Shaping an antibody Fv against the BRCT domain of a DNA ligase

The target is the BRCT domain of DNA ligase from Mesoplasma florum. The site is a helical surface bordered by loops and by both ends of the chain.

Target sequence: NTESTISEKSFVITGTLSESRDYFKDIIELNNGKVIGSVSKKTDYVLAGENAGSKLTKAEELNVKVINEEEFFAILKGE

Starting Fv: VH: QVKLVQSGAEVKKPGASVKVSCKASGYNITRYNHAWVRQAPGQGLEWIGEIYLRRGEKNYAQKFQGRATMTADTSTSTVYMELSSLRSEDTAVYYCARYGKGANVLYVWGQGTTVTVSS VL: DIQMTQSPSSLSASVGDRVTITCQASQDIRIVLNWYQQKPGKAPKLLIYYTKTLDSGVPSRFSGSGSGTDYTFTISSLQPEDIATYYCQQGKSLPPTFGGGTKVEIK

Binder residues carry HC for heavy chain or LC for light chain and are numbered sequentially along each; residues without a prefix belong to the target. The site's helices present Tyr23, Asp26, Ile27, Leu30, Asn31, Phe73, Leu76 and Lys77, and its loops include Glu3, Thr5, Glu19, Gly78 and Glu79. Every structure and binding verdict here comes from computation, not experiment.

Trial 1 makes HC Y107E/LC R30N in the starting Fv, the first working design. HC Tyr107 rests against Lys77, while LC Arg30 forms a salt bridge with Asp26 and touches Leu30. Against this baseline, the pair sharply lowers predicted affinity. HC Glu107 gains a salt bridge to Lys77, but LC Asn30 only grazes Leu30, and hydrogen bonds to the backbone of Leu76 and Gly78 disappear elsewhere. The new charge pair apparently cannot repay these losses.

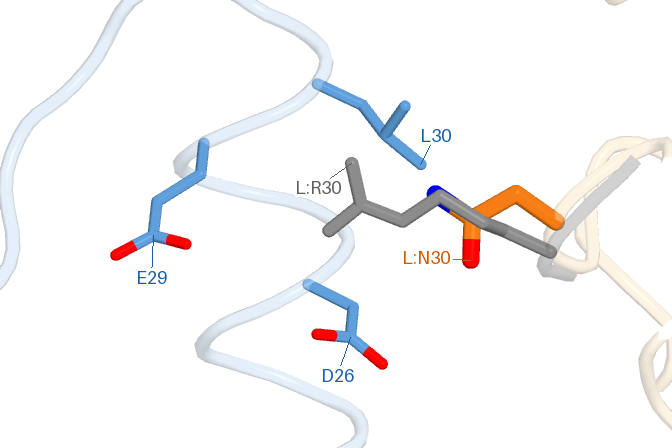
LC R30N is shown near Asp26, Glu29 and Leu30, with the old side chain gray, the new one orange and target residues blue. Here and below, any dashes link polar atoms that lie close in one sampled model; the discussion ignores those that don't recur across predictions.

Trial 2 makes LC K52R, where the lysine lies against Glu19 and Tyr23 and pairs with the glutamate's charge. The computed verdict is an equivalent binder, so the lysine stays. Arginine makes the same contacts, suggesting that either long, positive side chain serves.

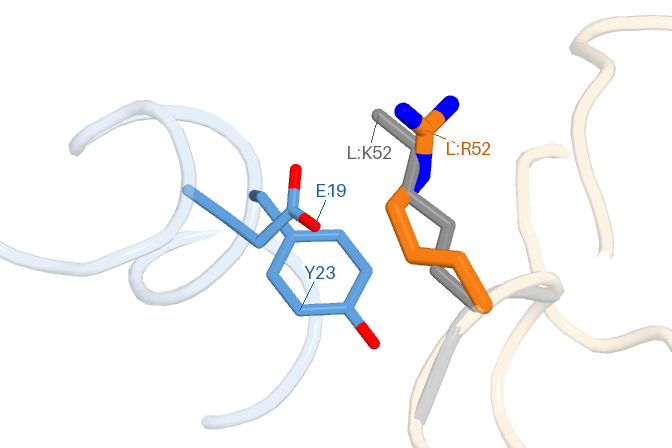
LC K52R is shown beside Glu19 and Tyr23.

Trial 3 makes LC Y49D/D55G. The framework tyrosine contacts Phe73, and the aspartate forms a salt bridge with Lys77. Predicted affinity goes far down. LC Asp49 merely brushes Tyr23 and Lys77, and LC Gly55 has no lasting contact. Giving up both an aromatic contact and a charge pair probably explains the fall, though their shares cannot be separated.

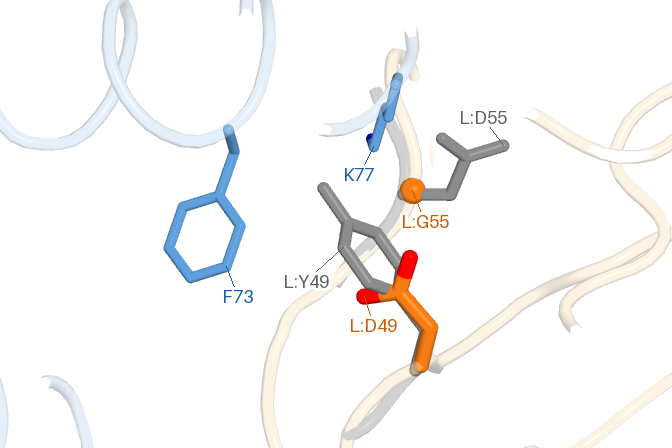
LC Y49D/D55G is shown with Phe73 and Lys77.

Trial 4 makes HC Y32F, at a tyrosine that covers Gly78 and hydrogen-bonds to its backbone. Relative to the working design, the change raises predicted affinity and is carried forward. Phenylalanine still covers Gly78, and HC Arg55 gains a salt bridge to Glu3. The hydroxyl seems dispensable, perhaps because a hydrogen bond gains little when it only replaces one to water.

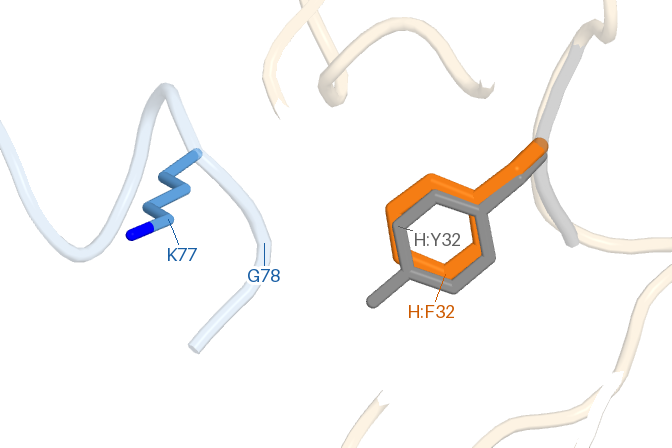
HC Y32F is shown near Lys77 and Gly78.

Trial 5 makes HC Y107E/LC T53M. The tyrosine leans on Lys77, while the threonine hydrogen-bonds to Tyr23 and touches Phe73. The modelled result is a greatly impaired binder. The pose shifts, LC Met53 touches both rings without the hydrogen bond, and HC Glu107 now finds no stable partner. Glutamate thus looks like an unreliable substitute for a ring against Lys77.

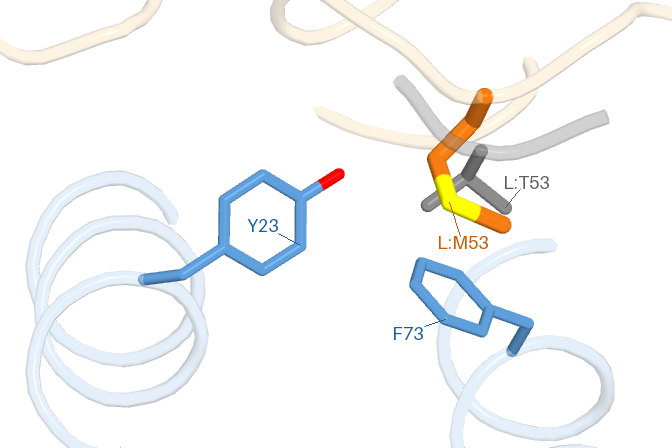
LC T53M is shown with Tyr23 and Phe73.

Trial 6 makes HC Y107K/LC Y50F. HC Tyr107 contacts Lys77; LC Tyr50 lies against Tyr23 and Ile27, with a backbone hydrogen bond to Tyr23 and a further hydrogen bond to Asn31. Expected affinity drops steeply. No reliable pose emerges, so new contacts cannot be read. Repulsion from Lys77 and loss of the LC Tyr50 hydroxyl are both plausible causes.

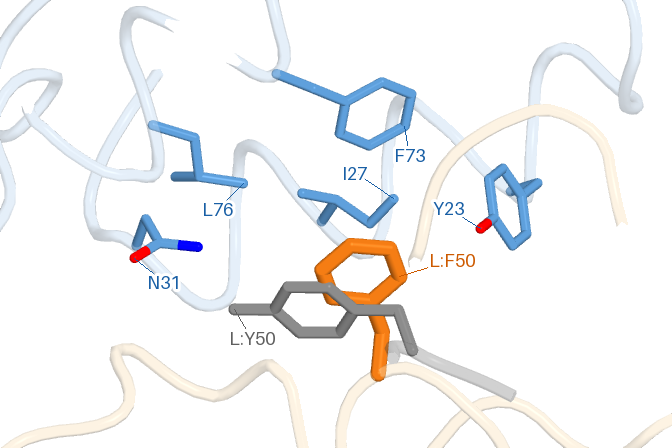
LC Y50F is shown among Tyr23, Ile27, Asn31, Phe73 and Leu76.

Trial 7 makes HC F32H/R98D. The phenylalanine covers Gly78, and the arginine hydrogen-bonds to the backbone of Lys77. Compared with the working design, the pair lowers predicted affinity. HC His32 only skims Lys77 and Gly78, and HC Asp98 holds no contact. Aspartate cannot donate the arginine's hydrogen bond and may be unwelcome near the target's acidic end.

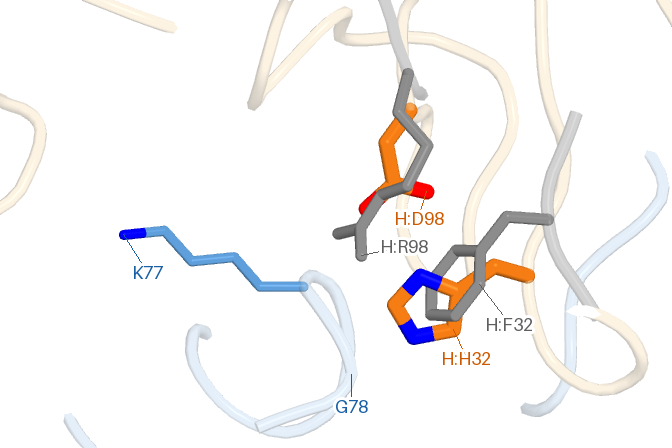
HC F32H/R98D is shown beside Lys77 and Gly78.

Trial 8 makes LC V32N, where the valine sits against Leu30. The prediction is an impaired binder. Asparagine still reaches Leu30, but the pose moves, taking HC Arg98 off Lys77 and HC Lys101 off Thr5 and Gly78. A polar amide probably seats less well than valine against a leucine.

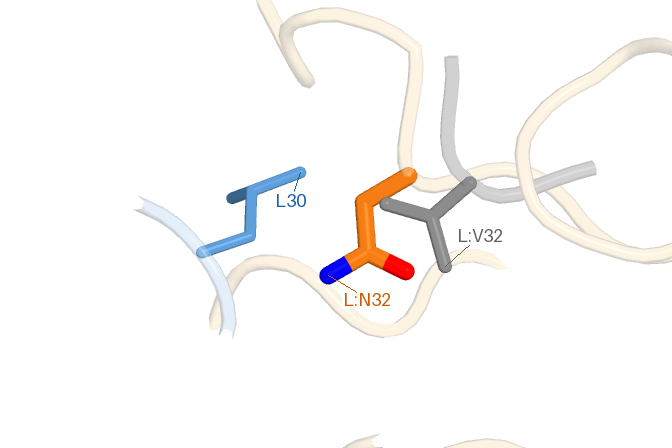
LC V32N is shown next to Leu30.

Trial 9 makes HC R54E/LC S93N. The arginine forms a salt bridge with Glu3, while the serine has no regular target contact. Computed affinity goes up, and both changes enter the working design. Neither new residue touches the target consistently, so the contacts do not explain the gain.

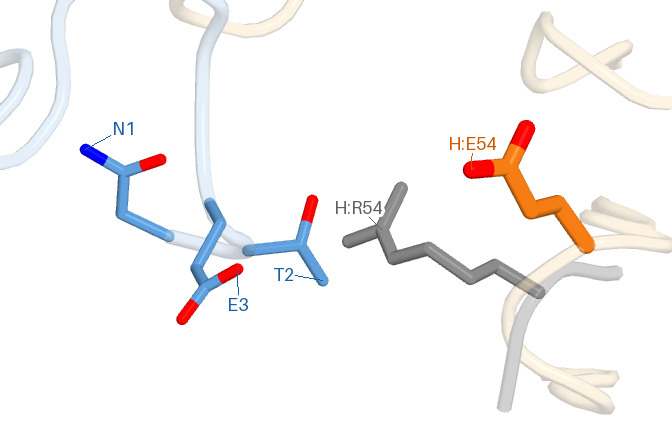
HC R54E is shown near Asn1, Thr2 and Glu3.

Trial 10 makes HC Y99T/G100A. The tyrosine has no lasting contact, and the glycine grazes Leu76 and Lys77. The pair keeps predicted affinity at about baseline and is not adopted. HC Thr99 remains unengaged and HC Ala100 brushes Leu76, while HC Lys101 trades contacts with Leu76 and Gly78 for one with Ser4. Both changed positions appear peripheral.

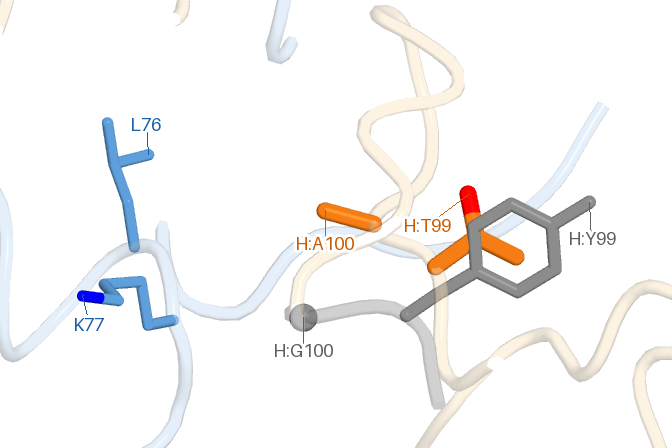
HC Y99T/G100A is shown with Leu76 and Lys77.

Trial 11 makes HC K101G/LC I31P. The lysine touches Thr5 and Gly78 and bonds backbone to backbone with Leu76; the isoleucine spans Tyr23, Ile27 and Leu30. The computed verdict is a weaker binder. HC Gly101 makes backbone bonds with Thr5 and Leu76 but has no side chain to pack, and LC Pro31 meets Asp26 instead of the hydrophobic patch. Lost packing at either position could be responsible.

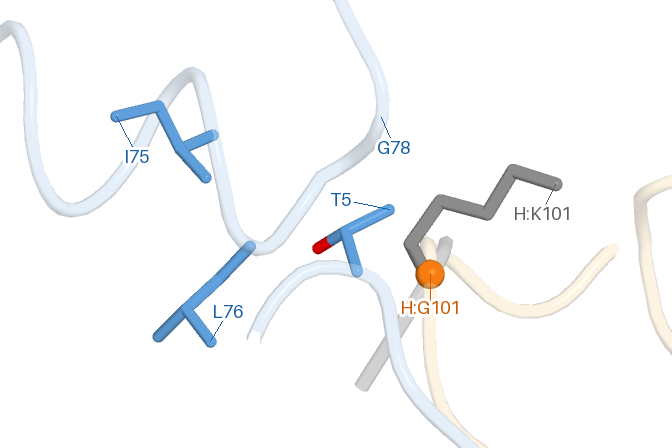
HC K101G is shown among Thr5, Ile75, Leu76 and Gly78.

Trial 12 makes LC Y50L/T53L. The tyrosine engages Tyr23, Ile27 and Asn31, and the threonine engages Tyr23 and Phe73. Predicted affinity falls a long way. The leucines retain contact with Ile27 and Phe73, and the backbone bond to Tyr23 survives, but the tyrosine's bond to Asn31 and the threonine's to Tyr23 are gone. Hydrophobic bulk alone seems insufficient here.

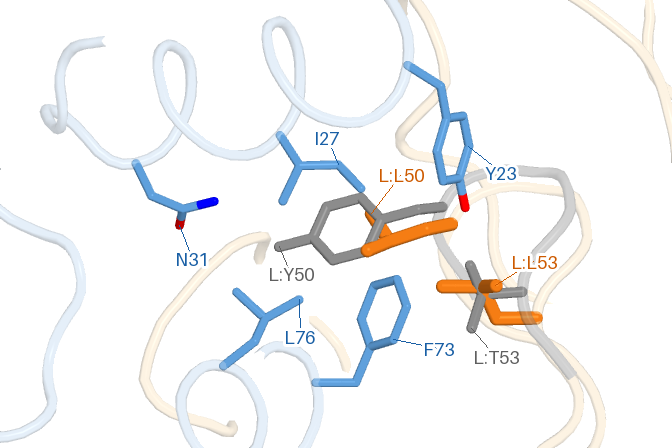
LC Y50L/T53L is shown with Tyr23, Ile27, Asn31, Phe73 and Leu76.

Trial 13 makes HC A103Q/LC R30S. The alanine has a backbone hydrogen bond with Asn31; the arginine now pairs with Asp26 and Glu29 and touches Leu30. Together the changes raise predicted affinity above the working design's, and both are kept. HC Gln103 hydrogen-bonds to Asn31 and lies against Leu76, while LC Ser30 scarcely reaches Leu30. Elsewhere HC Tyr52 engages Glu3, and HC Arg98 moves from Lys77 to Glu79. The glutamine may outweigh the lost salt bridges, but this trial does not isolate it.

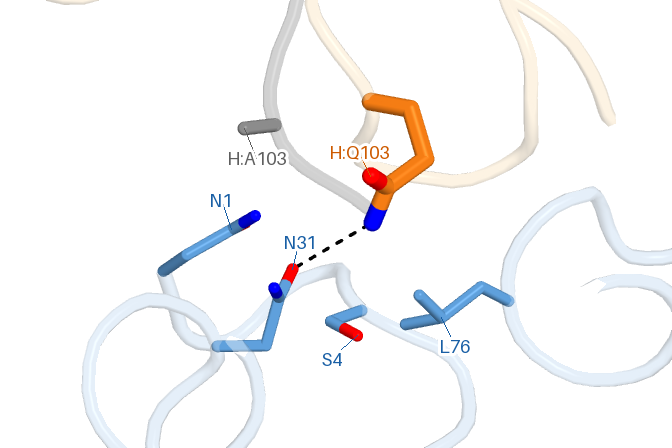
HC A103Q is shown among Asn1, Ser4, Asn31 and Leu76.

Trial 14 makes HC Q103Y, replacing that glutamine against Asn31 and Leu76. The variant is modelled as a poorer binder. Tyrosine finds no settled contact, and HC Tyr52 and HC Arg98 let go of Glu3 and Glu79. A flexible amide probably fits this spot better than a bulky ring.

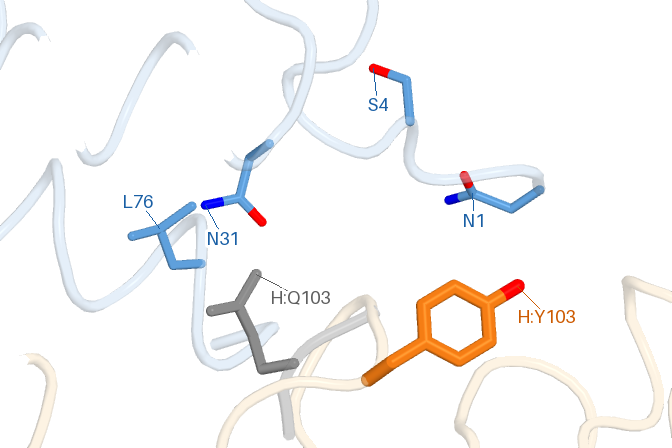
HC Q103Y is shown among Asn1, Ser4, Asn31 and Leu76.

Trial 15 makes HC F32P/LC S30P. The phenylalanine now covers Gly78 and Glu79, and the serine just brushes Leu30. Expected affinity is sharply down. With no dependable pose, the reason is conjecture: a packing ring is lost, and proline may distort either loop.

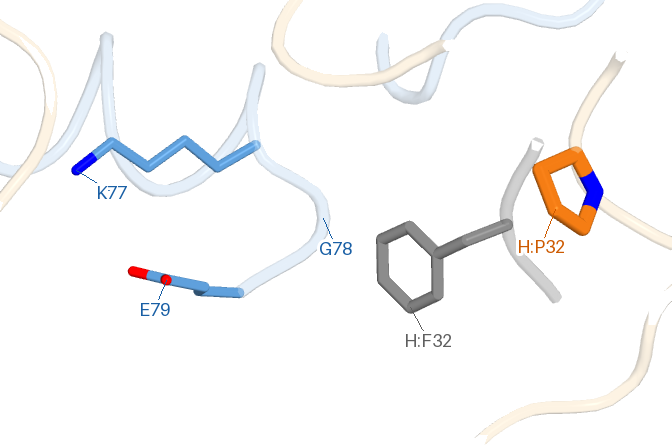
HC F32P is shown near Lys77, Gly78 and Glu79.

Trial 16 makes HC R55I/LC Y49K. The arginine lies along Glu3 in a salt bridge, and the tyrosine contacts Phe73. The prediction is a much weaker binder, with no trustworthy pose to inspect. Losing either contact could matter, and as in trial 3, a charged residue may be a poor neighbour for Phe73.

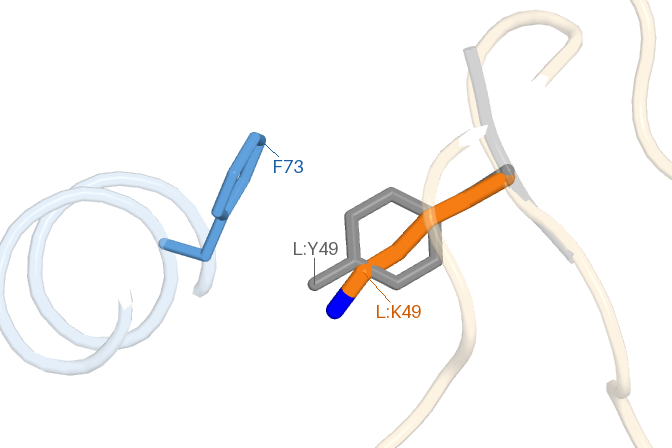
LC Y49K is shown beside Phe73, with the variant laid onto the earlier design's pose.

Trial 17 makes LC Y50T, at the tyrosine that touches Tyr23 and Ile27 and hydrogen-bonds to Asn31. With the working design as the baseline, this single change greatly lowers predicted affinity. Threonine keeps the packing contacts and the backbone bond to Tyr23 but loses Asn31, and contacts around the target's C-terminal end rearrange. The position seems to need a hydroxyl held at the reach of a ring, which phenylalanine and leucine also lack.

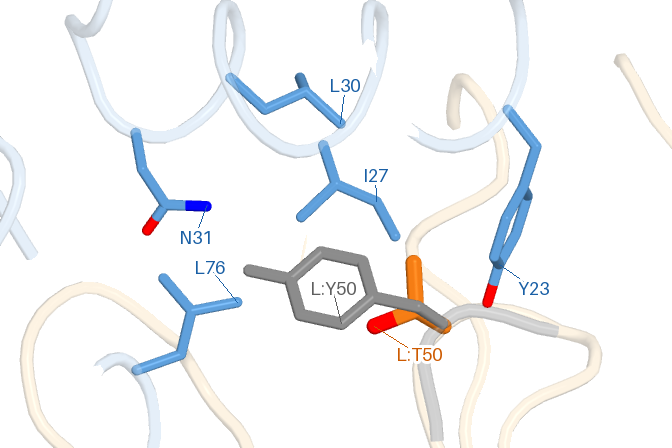
LC Y50T is shown with Tyr23, Ile27, Leu30, Asn31 and Leu76.

The best design is the one from trial 13. It carries HC Y32F/R54E/A103Q and LC R30S/S93N and is predicted to bind far better than the starting Fv, with a confidently modelled interface.

Final Fv: VH: QVKLVQSGAEVKKPGASVKVSCKASGYNITRFNHAWVRQAPGQGLEWIGEIYLERGEKNYAQKFQGRATMTADTSTSTVYMELSSLRSEDTAVYYCARYGKGQNVLYVWGQGTTVTVSS VL: DIQMTQSPSSLSASVGDRVTITCQASQDISIVLNWYQQKPGKAPKLLIYYTKTLDSGVPSRFSGSGSGTDYTFTISSLQPEDIATYYCQQGKNLPPTFGGGTKVEIK

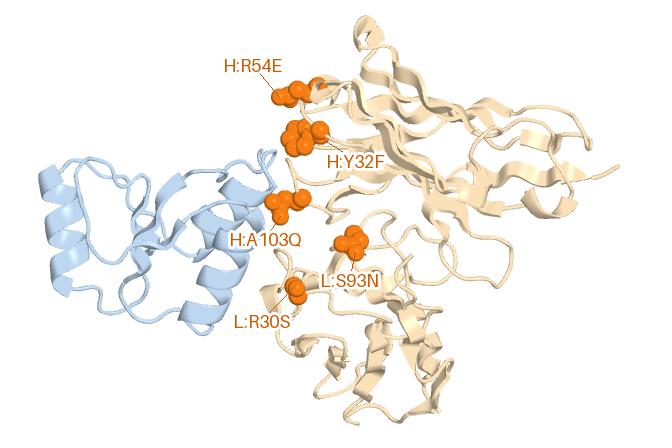
The whole final complex is shown with the target pale blue, the binder pale orange and the side chains that differ from the start as orange spheres.

The predictions favor a light chain that covers the target's helices with aromatic and aliphatic side chains while supplying specific hydrogen bonds. The clearest cases are LC Tyr50, reaching across Tyr23 and Ile27 to Asn31, and nonpolar LC Val32 against Leu30. Paired changes also support keeping LC Ile31 on the hydrophobic patch, LC Tyr49 on Phe73 and LC Thr53 bonded to Tyr23. Either lysine or arginine at LC 52 suits Glu19.

On the heavy chain, they favor phenylalanine at HC 32 over Gly78 and glutamine at HC 103 between Asn31 and Leu76. Less directly, they support HC Tyr107 against Lys77, HC Lys101 against Thr5, and HC Arg55 and HC Arg98 facing Glu3 and Glu79. Not every salt bridge needs saving, since those from HC 54 and LC 30 are given up in variants predicted to improve. The changes to avoid are replacing contact tyrosines with charged or smaller residues, setting an amide at LC 32 or a bulky ring at HC 103, and, more tentatively, putting proline in the first binding loop of either chain.